Side-chain edits in a minibinder against a peptidyl-prolyl isomerase

The target is a peptidyl-prolyl cis-trans isomerase from Bacteroidota.

Target sequence: MIIAKDKVVSISYELKVNGELVDTAAAENPLEFLYGHGQLLQLFEDNLKGLAVGDSFEFMIPPKEGYGEVNDMAIVELPKDIFMVDGELQEDLLTIGNRLPMRDSEGNALDGTVVEVNESAVVMDFNHPLAGQDLFFTGNIVNVREASVEELSHGHVHGAGHAHEHKHENDNGGCGCGCH

Starting binder: SAHIDIRPYLERQARRLAAQLPAGEFAAFEREMLERLAYLRAHRRELGEDRFGNEMLVADVVFIRALERRVEERRQ

Every structure here is predicted, and every outcome comes from comparing modelled interfaces rather than from measurement.

The first mutant makes three edits in the binder's third helix: Phe52→Gln, Gly53→Val and Val58→His. Phe52 rests on target Asn108, Gly53 grazes the same stretch, and Val58 meets target Ala74. Predicted binding is about unchanged, so the start remains the incumbent, the design that receives further edits. The binder docks differently, with Gln52 hydrogen bonding to the target backbone at Asp111 and Phe126, perhaps offsetting the lost packing.

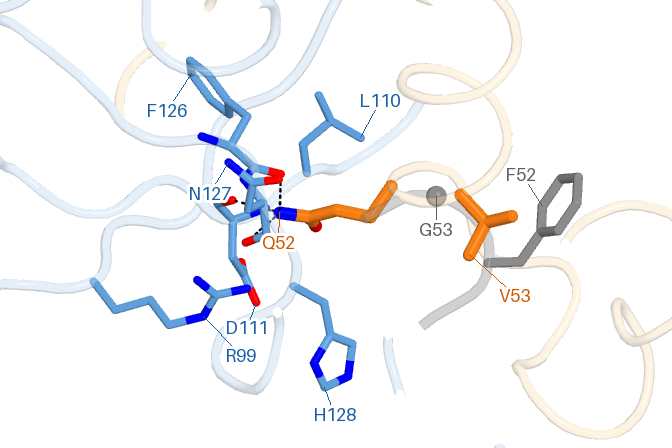
Phe52→Gln and Gly53→Val near target Asp111 and Phe126, with the old binder overlaid on the new pose, old side chains gray, new ones orange and target residues blue. Only one of the repeated predictions is pictured each time, with dashes for its possible hydrogen bonds; the text goes by what most predictions agree on, which may be fewer bonds.

Next come His3→Arg, Asp5→Val and Arg65→Lys. In the binder's N-terminal loop, His3 lies along target Pro101 to Arg103 and Asp5 hydrogen bonds to target Ser105, while Arg65 in helix 3 contacts target Met73. This is a far poorer predicted binder and is dropped. No reliable pose emerges, so contacts cannot single out a cause.

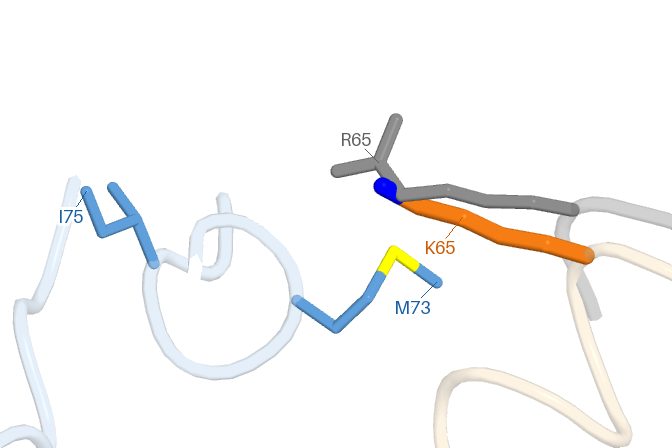
Arg65→Lys beside target Met73 and Ile75.

Ile4→Val, Tyr9→Phe and Gly53→Ala follow. Ile4 sits against target Ile82, Phe83 and Met102, Tyr9 in helix 1 covers target Leu78 and Pro79, and Gly53 makes only glancing contact. The computed result is a tie, and the incumbent stays. Although the pose shifts, Val4 and Phe9 keep the same partners, suggesting that nonpolar contact matters more here than the missing methyl or hydroxyl.

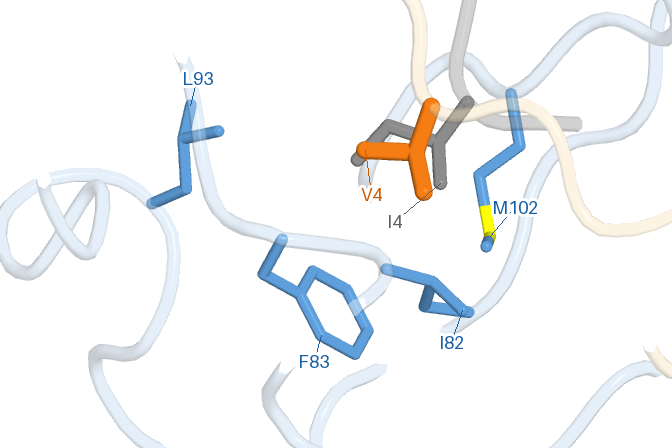
Ile4→Val among target Ile82, Phe83 and Met102.

Asn54→Leu replaces a helix 3 residue that hydrogen bonds to the backbone of target Phe126. The edit is computed to be strongly favorable, and this mutant becomes the incumbent. Leu54 packs against Phe126, and elsewhere binder Arg12 gains a salt bridge with target Asp81. A nonpolar side chain probably suits this aromatic neighbor, and leucine also favors a helix more than asparagine does.

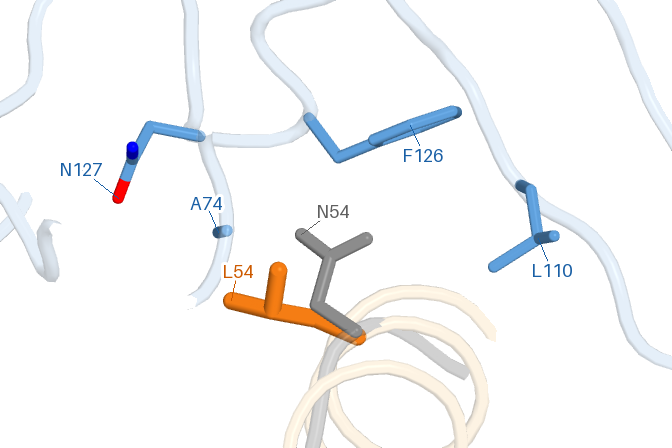
Asn54→Leu with target Ala74, Leu110 and Phe126.

Phe52→Tyr adds a hydroxyl to the ring that leans on target Asn108. It makes little difference to predicted binding and is not kept. Tyr52 only brushes target Glu106 and Asn108, so the original contact seems to contribute little.

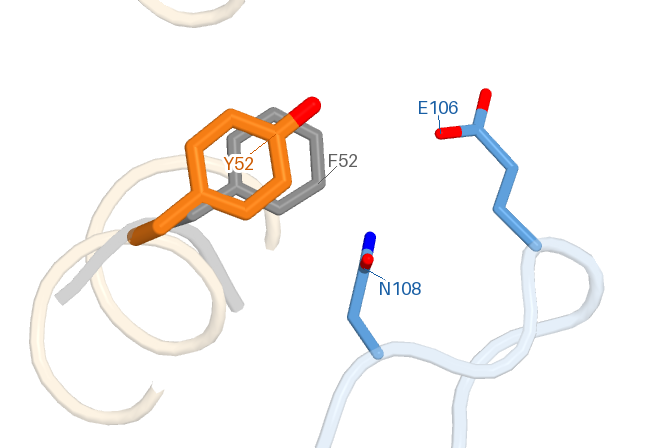
Phe52→Tyr near target Glu106 and Asn108.

Another mutant combines Ile4→Val, Arg41→Lys and Phe52→Pro. Ile4 occupies the patch around target Phe83, Arg41 in helix 2 forms a salt bridge with target Glu106, and Phe52 touches target Asn108. The combination is computed to be highly unfavorable, with no dependable pose, and is discarded. Since Val4 and other residues at 52 are tolerated above, proline disrupting helix 3 is the main suspect, though Lys41 may contribute.

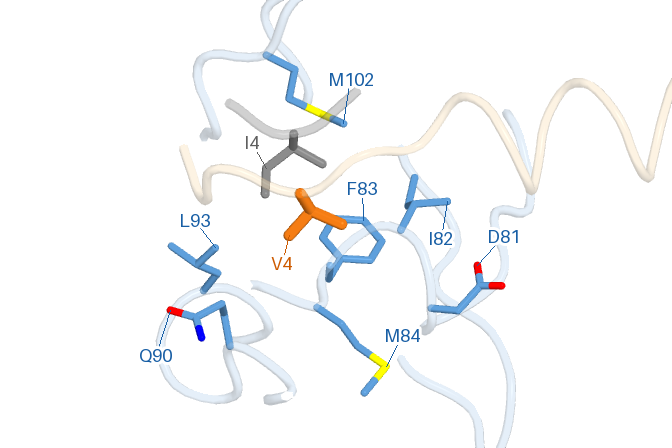
Ile4→Val, overlaid on the earlier pose, near target Ile82, Phe83 and Met102.

Leu10→Phe in helix 1 and Leu37→Lys in helix 2 change two residues with no lasting target contact. The result is a better predicted binder, and both edits carry forward. Lys37 hydrogen bonds to target Ser105 and pairs with target Glu106, while binder Ile6 gains a backbone hydrogen bond with target Arg103. A positive charge beside this acidic loop is a plausible explanation, although Phe10, still off the interface, could help indirectly.

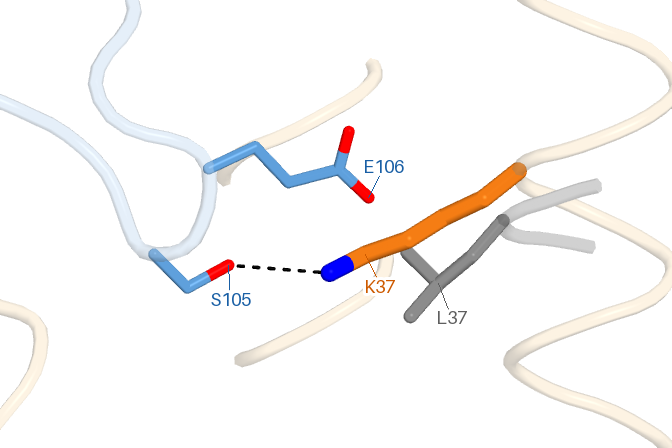
Leu37→Lys with target Ser105 and Glu106.

His3→Tyr, Asp5→Pro and Leu57→Asn are tried together. His3 lies on target Pro101 to Arg103, Asp5 now just skims target Arg103 and Asp104, and Leu57 in helix 3 contacts target Ala74 and Phe126. Predicted binding is much poorer, and the incumbent stands. Without a trustworthy pose the reasons are guesses: proline may distort the binder's loop, and asparagine puts a polar group on a hydrophobic patch.

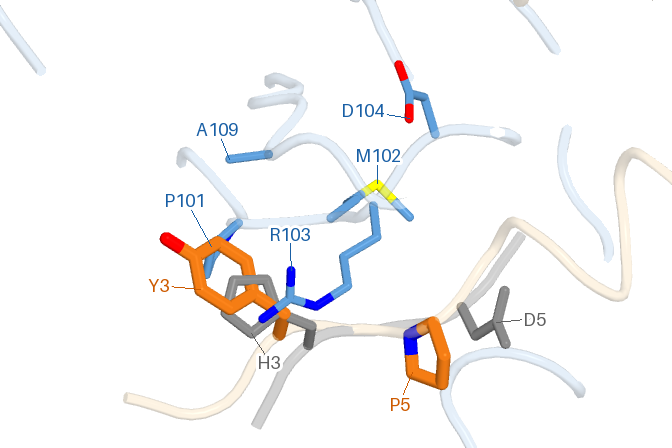
His3→Tyr and Asp5→Pro along target Pro101 to Asp104.

The next edits are Tyr9→Val, Lys37→Arg and Arg41→Pro. Tyr9 covers target Leu78, Pro79 and Ile82, while Lys37 and Arg41 both pair with target Glu106. This mutant is a poorer predicted binder and is set aside. Val9 keeps its neighbors, but neither Arg37 nor Pro41 holds the target. Losing those salt bridges, possibly because proline disturbs helix 2, is the likely cost.

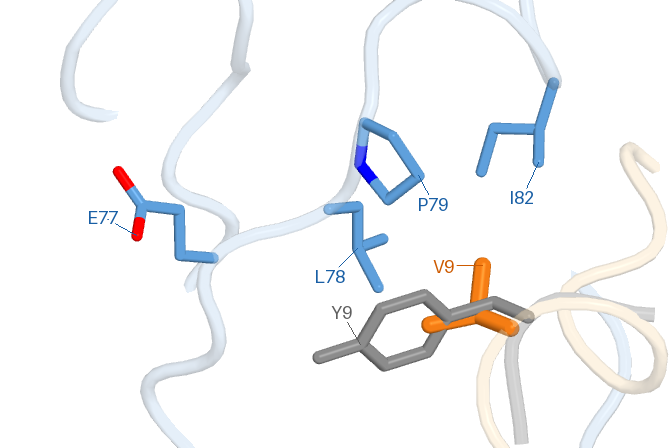
Tyr9→Val beside target Leu78, Pro79 and Ile82.

Then come Arg12→Ser, Leu54→Lys and Val61→Met. Arg12 in helix 1 pairs with target Asp81, Leu54 now lightly touches target Ala74, Phe126 and Asn127, and Val61 in helix 3 meets target Met73. The set is computed to be neutral and is not adopted. The salt bridge disappears, Met61 reaches target Val76, and Lys54 settles against the residues that leucine grazed. Lysine's long hydrocarbon stem may stand in for leucine.

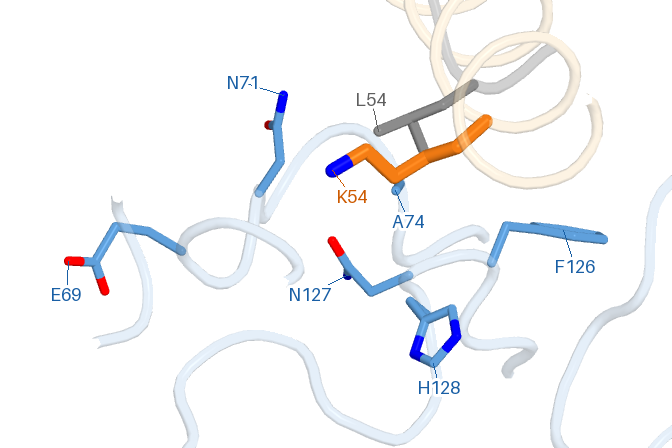
Leu54→Lys with target Ala74, Phe126 and Asn127.

Ile4→Glu and Arg65→Asn alter the loop residue nestled among target Ile82, Phe83, Leu100 and Met102, and the helix 3 residue lying on target Met73. The pair is computed to be unfavorable, leaving the incumbent in place. Glu4 keeps its backbone bond to target Arg103 but loses target Ile82 and Leu100, and Asn65 hardly reaches Met73. Both the charge on a greasy surface and the shorter reach may hurt.

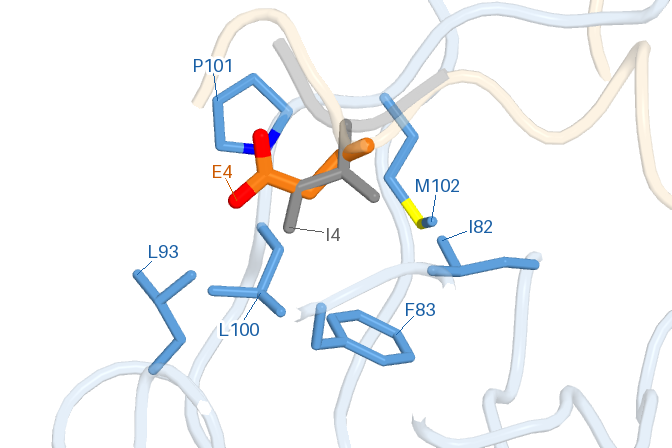
Ile4→Glu among target Ile82, Phe83, Leu100 and Met102.

Asp5→Ser, Asp50→Tyr and Asp60→His remove three acidic side chains. Asp5 skims target Arg103 and Asp104; in helix 3, Asp50 grazes target His128 and Asp60 hydrogen bonds to target Ser105. A better predicted binder results and takes over as incumbent. Tyr50 lies against target Asn127, His128 and Asn172 and hydrogen bonds to the His128 backbone. Ser5 and His60 make only faint contact, so tyrosine's large ring and hydroxyl look like the main gain, though no mutant isolates that edit.

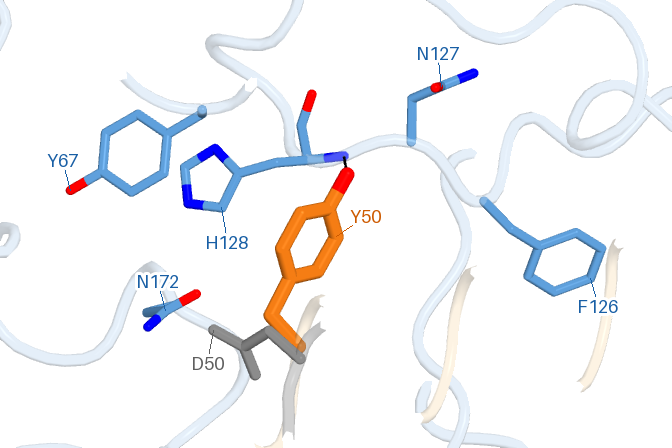
Asp50→Tyr with target Asn127, His128 and Asn172.

Ala2→Lys and His3→Gln edit the binder's loop, where Ala2 brushes target Val85 and His3 hydrogen bonds to target Arg103. Predicted binding holds level, so the incumbent stays. Gln3 preserves the hydrogen bond, and Lys2 contacts Val85 and pairs with target Asp86. A salt bridge so near the chain's end may be too exposed to add much.

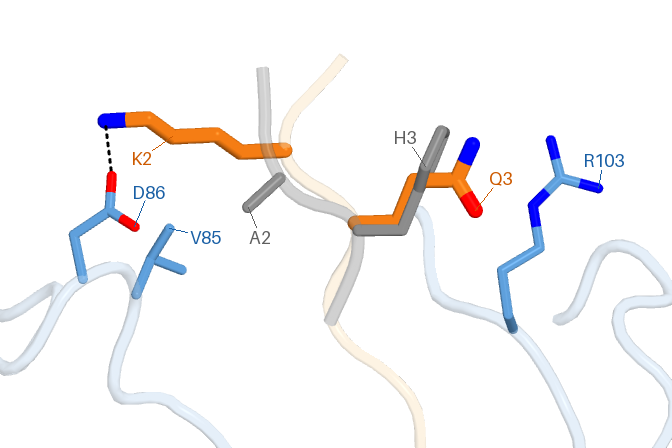
Ala2→Lys and His3→Gln near target Val85, Asp86 and Arg103.

Ser5→Glu, Tyr9→Lys and Arg44→Asn come next. Tyr9 spans target Val76, Leu78 and Pro79, whereas Ser5 and helix 2's Arg44 make marginal contact. The mutant is a much poorer predicted binder and is rejected. Glu5 meets target Arg103 and Lys9 bonds to the backbone of target Glu77, but the pose shifts. Binder Ile6 leaves target Leu78 and binder Tyr50 loses its hydrogen bond. New charge on the nonpolar strand may be responsible.

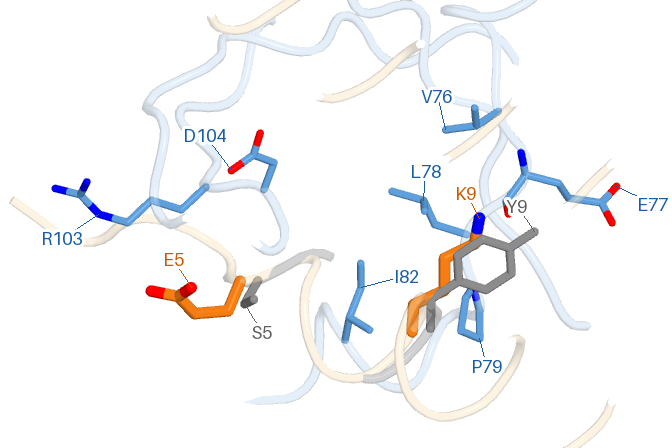
Tyr9→Lys and Ser5→Glu with target Glu77, Leu78, Pro79 and Arg103.

Tyr9→Arg changes that same strand contact, alongside Arg51→Ile and Met56→Arg in helix 3. Arg51 skims target Tyr67 and Gly68, and Met56 the region around target Glu106. These edits are computed to be very unfavorable and are not kept. No credible pose is available to explain why, although a positive charge again replaces the ring at binder position 9.

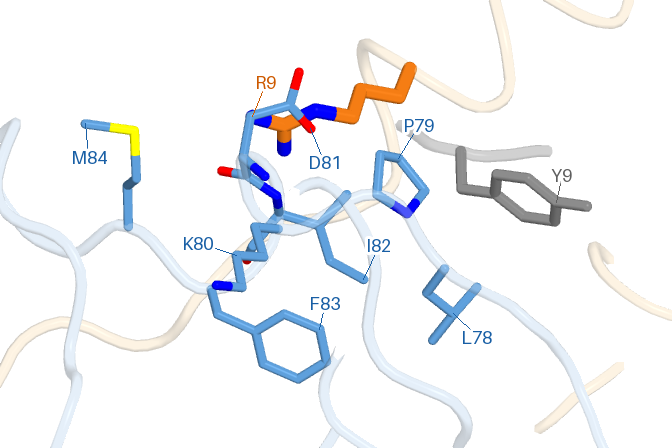
Tyr9→Arg, overlaid on the earlier pose, near target Leu78, Pro79 and Ile82.

Ser5→Leu, Arg7→Tyr and Val58→Tyr form another mutant. Ser5 lightly touches the target around Arg103, Arg7 in helix 1 rests on target Ser105, and Val58 sits on target Met73 and Ala74. Predicted binding is far poorer than the incumbent's. Tyr7 and Tyr58 keep those partners, and Tyr58 adds target Asn71, yet binder His3 loses its bond to target Arg103 and binder Tyr50 leaves target Asn127. Added bulk may unsettle the fit, but the contacts do not fully explain so large a drop.

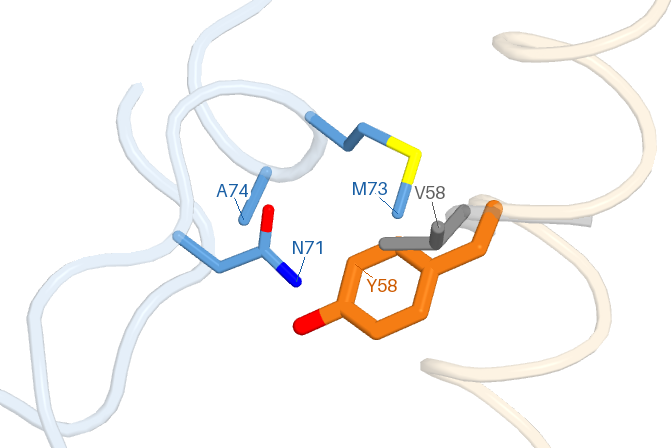
Val58→Tyr beside target Asn71, Met73 and Ala74.

The best design overall carries Asp5→Ser, Leu10→Phe, Leu37→Lys, Asp50→Tyr, Asn54→Leu and Asp60→His. It is a far better predicted binder than the start, with a confidently modelled interface.

Final binder: SAHISIRPYFERQARRLAAQLPAGEFAAFEREMLERKAYLRAHRRELGEYRFGLEMLVAHVVFIRALERRVEERRQ

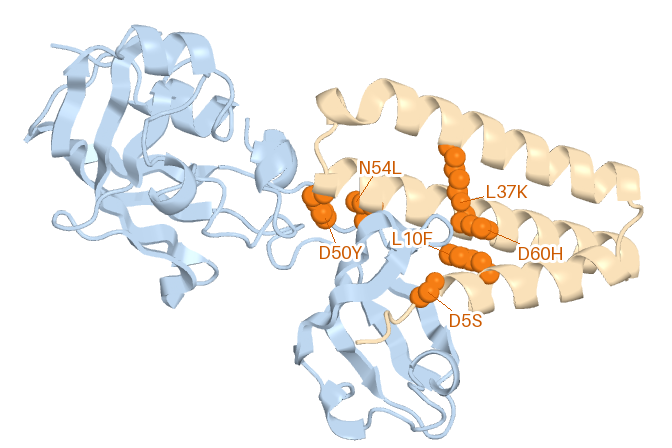
The final complex, with the target pale blue, the binder pale orange and side chains that differ from the start as orange spheres.

Against this target, the predictions favor a binder whose Ile4 and Ile6 pair backbone to backbone with target Arg103. They favor a branched hydrophobe at binder position 4 for target Phe83 and Met102, and an uncharged ring at 9 for target Leu78 and Pro79. In helix 2, positive side chains at 37 and 41 appear to suit target Glu106, though only Arg41 keeps that salt bridge in the final model. Helix 3 does well with tyrosine at 50 beside target His128, a side chain with a substantial aliphatic portion at 54, and modest hydrophobes at 57, 58 and 61 over target Met73, Ala74 and Phe126.

The predictions argue against proline in the binder's helices or N-terminal loop, charge at 4 or 9, a polar residue at 57 and a bulky ring at 58. Each of those cautions rests on mutants with several edits, so none is established alone.